A histidine sits at one end of a short helical stretch on the target, a 4Fe-4S ferredoxin-type domain-containing protein from Planctomycetota, and offers a binder both its ring and its backbone for hydrogen bonding. The rest of the site comprises neighboring loops and a helix bearing an arginine among nonpolar side chains. The binder is a 68-residue minibinder. None of its variants has been made or assayed, so all structures and binding effects here are predictions.

Target sequence: MTEFINKLEIKKISRVVQKVQQIASRIDIFCSALLFQVWRRFYYVFNKREIYHSLEKRKGNCLRCGRCCHASFKCQYLEYDENGLSLCKVYDRKPHMCSLYPYNSEDYFDHIKSTCGYKYDE

Starting binder: NIIQIIKLLKLFLALTLVFDTIEELRIEIYISKRNKKRSKKLKKIIKILKKIEKEIIKEIKEIIKEIQ

Computed backbone of the complex, before any changes:
Amino acid sequence: MTEFINKLEIKKISRVVQKVQQIASRIDIFCSALLFQVWRRFYYVFNKREIYHSLEKRKGNCLRCGRCCHASFKCQYLEYDENGLSLCKVYDRKPHMCSLYPYNSEDYFDHIKSTCGYKYDE
Amino acid sequence: NIIQIIKLLKLFLALTLVFDTIEELRIEIYISKRNKKRSKKLKKIIKILKKIEKEIIKEIKEIIKEIQ
Repeated sequence: MTEFINKLEIKKISRVVQKVQQIASRIDIFCSALLFQVWRRFYYVFNKREIYHSLEKRKGNCLRCGRCCHASFKCQYLEYDENGLSLCKVYDRKPHMCSLYPYNSEDYFDHIKSTCGYKYDE
Repeated sequence: NIIQIIKLLKLFLALTLVFDTIEELRIEIYISKRNKKRSKKLKKIIKILKKIEKEIIKEIKEIIKEIQ
């Protein structure tokens, strides 16, 4: 009886710890993405020439996955077409931080880096 | 110096806000391009914001110089 009750309490504690760890991990990813959003703007403003130079070396194509459009907060202009590919409501006037992404080999959000169709040589 | 680092962080946040506001206004101009009166008003606001942006950049450069 007592050993069974203790086993159930240990399972409950383990589940709570796992949920707390999952929440903490999601908060860490979101905060890192917000800080990276601030950094991207600072770097762009002070290094425009290097960024446009780096874009000439960018290879690959956009897969229209939409993940960079909600790497932190979801973009209000993000939509998806019938095939599930991302659409931008203001495609002809994309903000610079969206249209230039990723502007160099270090301009990737860590949690979505592996899924991006654009690449830079190592 | 802690005081200068705090000033720099405040300026980074201010730069981000001004930069993003300019981008949102450019989108608003695009959306409302048939309303020429509104587009002219928004373009004037963008000019003011760009002047503020340049002042923020200047202050950031001055603080970075002082740290070196």

The binder's first helix runs from target F42 and R41 to that histidine, H96, and the loops, while its second helix lies against target V45 and F46. Each trial modifies the best design so far, and only improvements are carried forward.

Trial 1 makes I67L near the end of the second helix, where the isoleucine has no lasting contact with the target. Predicted binding stays about level. The leucine finds no partner either, which probably explains the result.

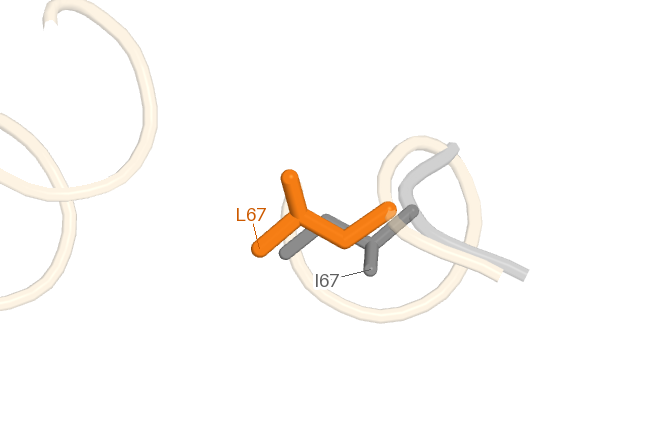
I67L, with no target residue near enough to draw; close-ups show old side chains in gray, new ones in orange and target residues in blue. Each close-up shows one of several predicted models, with close polar atoms joined by dashes; only those that persist from model to model count as bonds in the text.

Trial 2, Y30Q, replaces a first-helix tyrosine that hydrogen-bonds to target D92 and rests against D92 and R93. The bottom line of the prediction is binding essentially unaffected. The glutamine lies against R93 and hydrogen-bonds to it, plausibly an even trade.

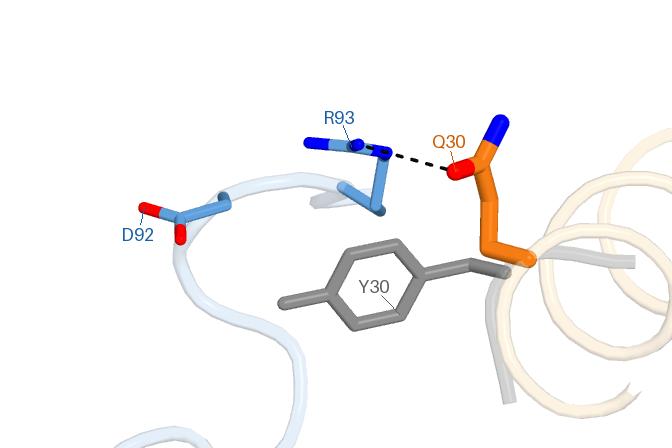
Y30Q beside target D92 and R93.

Trial 3, T16S, removes a methyl group from a first-helix threonine touching target R41. In this binder, the substitution does not appreciably alter modelled binding. The serine touches target V38 instead, suggesting that the threonine's contact with R41 is dispensable.

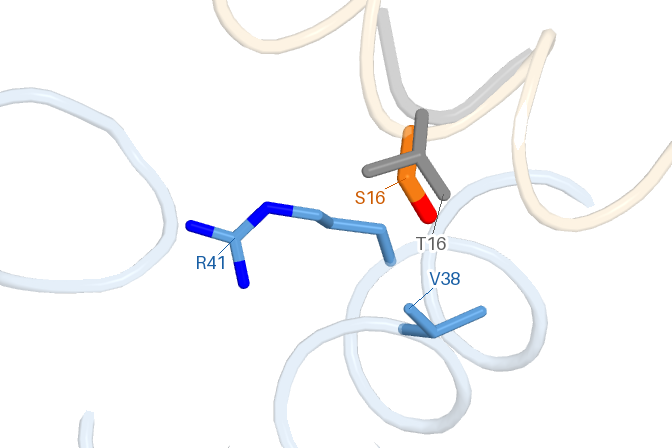
T16S with target V38 and R41.

Trial 4 is E23N. This first-helix glutamate lies against target P95 and H96, hydrogen-bonding to the histidine's side chain and backbone. The substitution is predicted to be highly detrimental to binding, and no reliable bound arrangement emerges. Asparagine, shorter and uncharged, probably cannot reproduce those bonds.

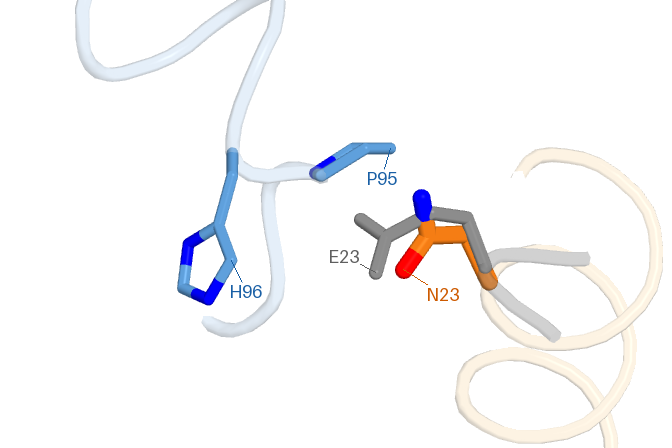
E23N with target P95 and H96.

Trial 5 combines F12M/L15N/V18T in the first helix. F12 rests on target F42, L15 grazes target V45 and F46, and V18 has no consistent target contact. Predicted binding rises sharply, making this the best design so far. M12 reaches both V38 and F42 on the target, N15 skims R41, F42 and V45, and T18 stays clear. Binder T16 also gains contact with target V38, and binder I60 with target F42. Flexible methionine may let the helices settle more snugly, but no single substitution can be credited.

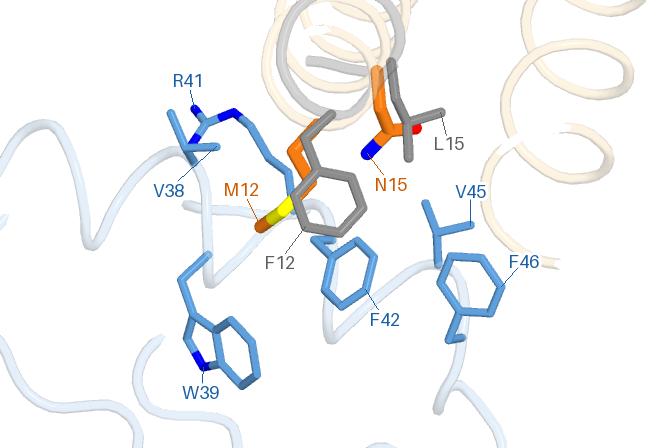
F12M/L15N with target V38, W39, R41, F42, V45 and F46.

Trial 6 is D20E/E23R/K61Y. D20 forms a salt bridge with target R41, E23 bonds to target H96, and K61, on the second helix, leans on target F46. The computed verdict is much poorer binding, with no dependable placement on the target. Putting a positive hydrogen-bond donor where E23 was an acceptor is a likely cause, given trial 4, though the other substitutions may contribute.

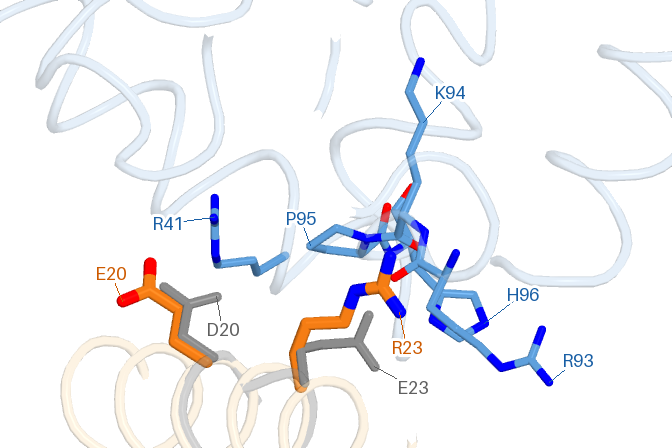
E23R/D20E overlaid on the earlier design's pose, with target R41, P95 and H96 among the residues shown.

Trial 7 makes L13F/Y30F/I60Q. L13 brushes target V38, Y30 now rests only on target R93, and I60 sits against target F42 and F46. Together they greatly reduce expected binding, and the complex becomes uncertain. A polar glutamine may suit those phenylalanines poorly, but its effect cannot be separated from the others.

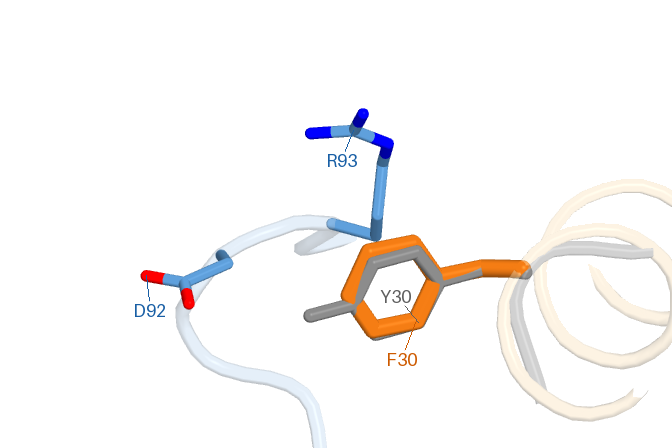
Y30F overlaid on the earlier design's pose, near target D92 and R93.

Trial 8, N15H, changes the asparagine that skims target R41, F42 and V45. It is predicted to be roughly neutral for binding. The histidine makes fuller contact with R41 and V45, so contacts alone do not explain the lack of gain.

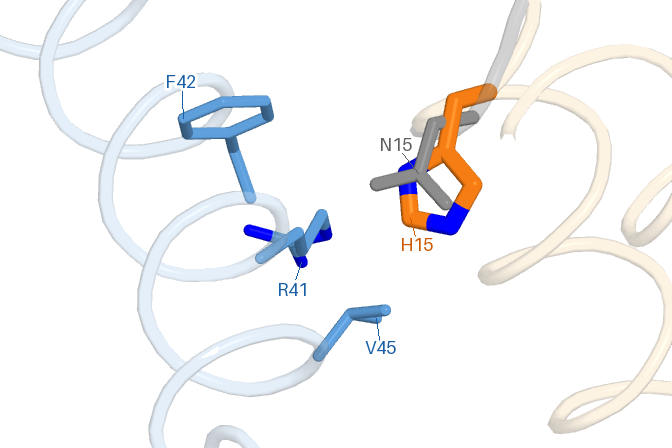
N15H with target R41, F42 and V45.

Trial 9, F19P, replaces a first-helix ring nestled among target R41, Y44, V45 and M97. Predicted binding drops steeply, and the binder cannot be placed with confidence. Proline removes the large nonpolar surface and lacks the backbone NH that a helix needs; either loss could be responsible.

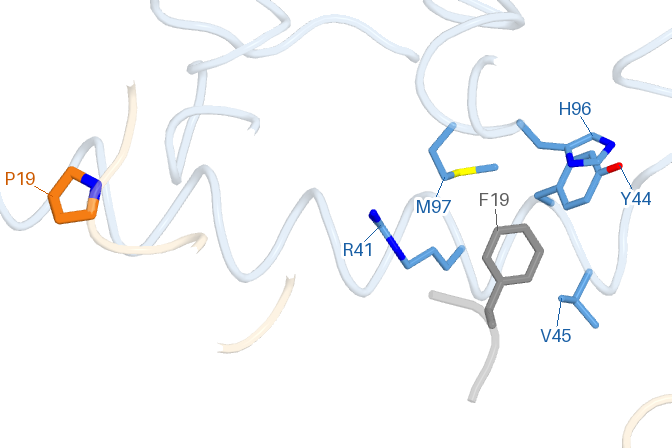
F19P overlaid on the earlier design's pose, with target R41, Y44, V45, H96 and M97.

Trial 10, E24Y, changes a first-helix glutamate that hydrogen-bonds to target loop residues Q76 and Y77. The prediction comes down to improved binding, and Y24 joins the best design so far. The tyrosine gives up those bonds and lies against Y77. Burying aromatic surface may be worth more here than polar bonds that compete with water.

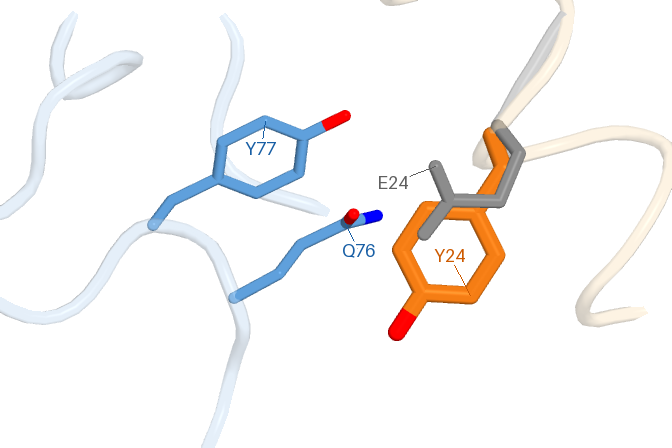
E24Y beside target Q76 and Y77.

Trial 11 is M12I/Y24T/Y30V. M12 touches target V38 and F42, Y24 target Y77, and Y30 target R93. In this binder, the set severely reduces modelled binding and leaves no trustworthy pose. All the new residues branch at the beta carbon, which can limit reach and, for threonine and valine, weaken a helix. Their individual shares are unknown.

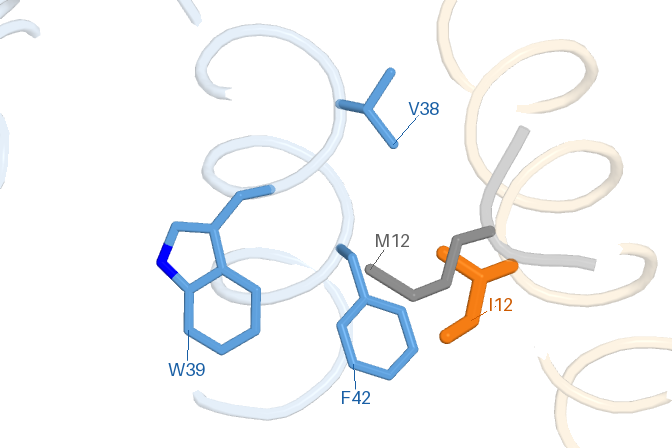
M12I with target V38, W39 and F42.

Trial 12 makes M12L/N15I/I27Y. M12 and N15 face the target helix around F42, while I27 fits against target Y77, V90 and P95. The combination is predicted to be very harmful to binding, and no clear complex forms in the model. Tyrosine may be too bulky for that loop surface, although changing positions 12 and 15 could matter as much.

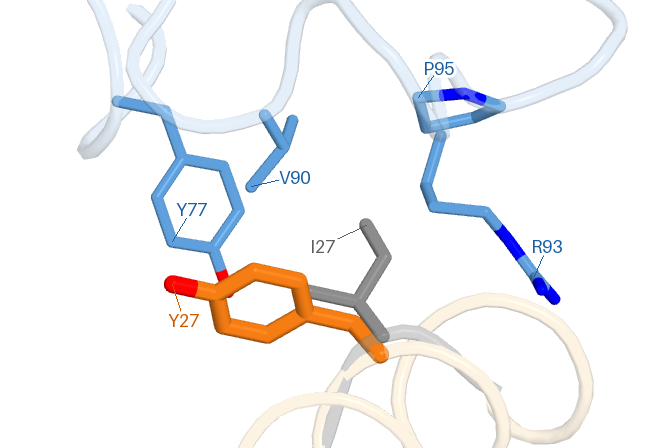
I27Y with target Y77, V90, R93 and P95.

Trial 13, L13I, reshapes a leucine that only brushes target V38. Computed binding holds about steady. The isoleucine makes the same glancing contact, as might be expected of a similar residue at the rim.

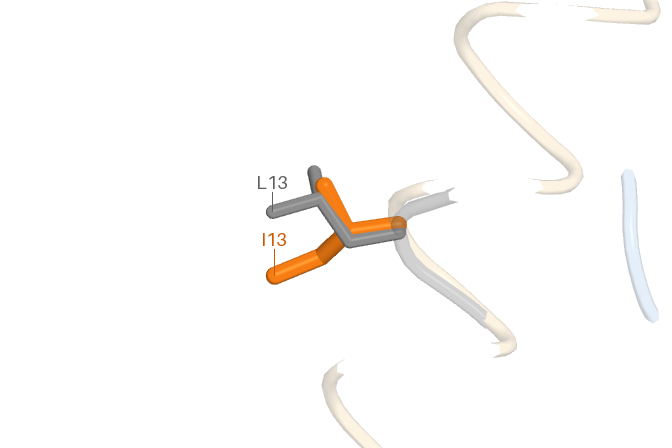
L13I, with no target residue close enough to show.

Trial 14, E53H, replaces a second-helix glutamate with no persistent target contact. The predicted upshot is better binding, and H53 enters the best design so far. The histidine just grazes target V45, too little to explain the gain. Removing a charge near a nonpolar patch is one possible reason.

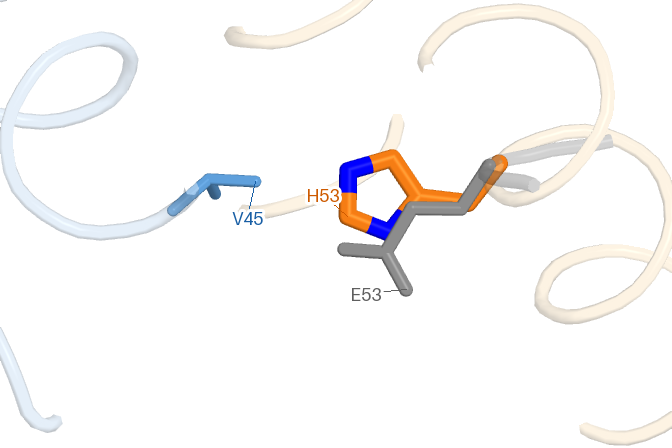
E53H near target V45.

Trial 15 is D20Y/E23Q/Y24W. D20 pairs with target R41, E23 bonds to target H96, and Y24 now touches target Y77 and P95. These substitutions strongly reduce predicted binding, with no credible docked structure. Losing both carboxylates plausibly disrupts the polar anchors, though the larger tryptophan may also interfere.

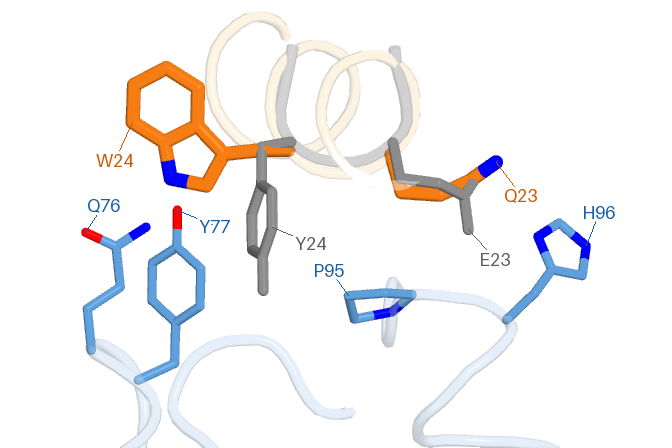
E23Q/Y24W overlaid on the earlier design's pose, with target Q76, Y77, P95 and H96.

Trial 16 combines L13I/I27T/I67L. L13 grazes target V38, I27 meets target Y77, V90 and P95, and I67 lies off the interface. The set is predicted to be about neutral for binding and is not kept. T27 retains Y77 and V90 but loses P95, while contacts at positions 13 and 67 are unchanged. Binder Y24 leaves target Y77, and binder E28 gains a hydrogen bond to it, perhaps offsetting the losses.

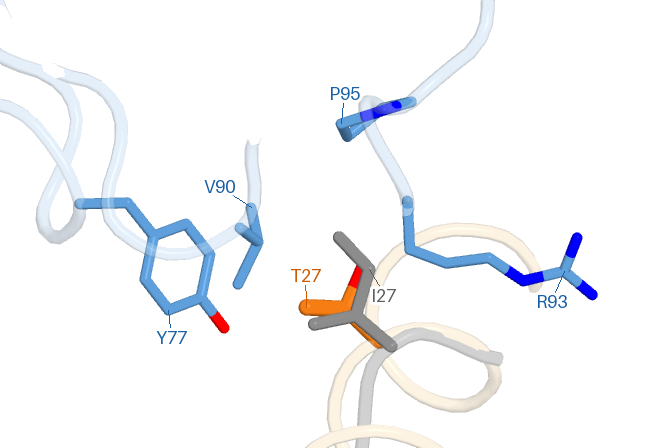
I27T with target Y77, V90, R93 and P95.

The best design overall carries F12M/L15N/V18T/E24Y/E53H. Its interface is confidently modelled, and it is predicted to bind far better than the starting binder.

Final binder: NIIQIIKLLKLMLANTLTFDTIEYLRIEIYISKRNKKRSKKLKKIIKILKKIHKEIIKEIKEIIKEIQ

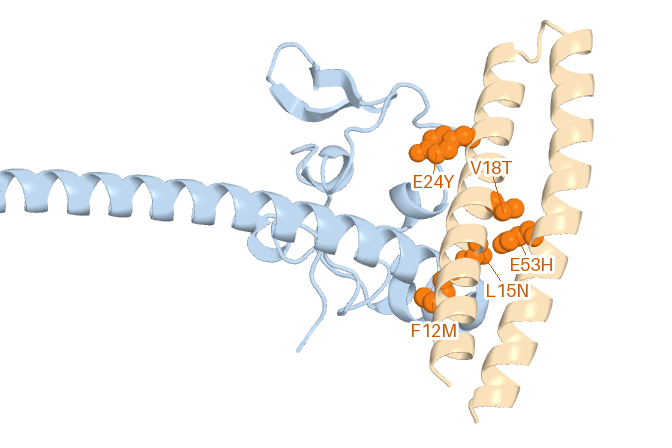
The final complex, with the target pale blue, the binder pale orange and side chains changed from the start as orange spheres.

For this target, the predictions favor acidic anchors set within a largely nonpolar face. The clearest preferences are glutamate at binder position 23, bonding to target H96, and phenylalanine at 19, among target R41, Y44, V45 and M97, although only proline is tried in its place. Binder D20 pairs with target R41, and binder I57, I60 and K61 cover the patch around target F46, but none is changed alone.

The predictions also favor tyrosine at 24 against target Y77 and P95, histidine at 53, and methionine at 12 over target V38 and F42, accompanied by binder N15 and T18. They tolerate serine at 16, threonine at 27, glutamine at 30 and conservative swaps at 13 and 67. They argue against asparagine at 23 and proline at 19. Less certainly, because the evidence comes from combined substitutions, they also disfavor other replacements of E23, a bulky ring at 27, a polar residue at 60 and several new beta-branched residues along the first helix.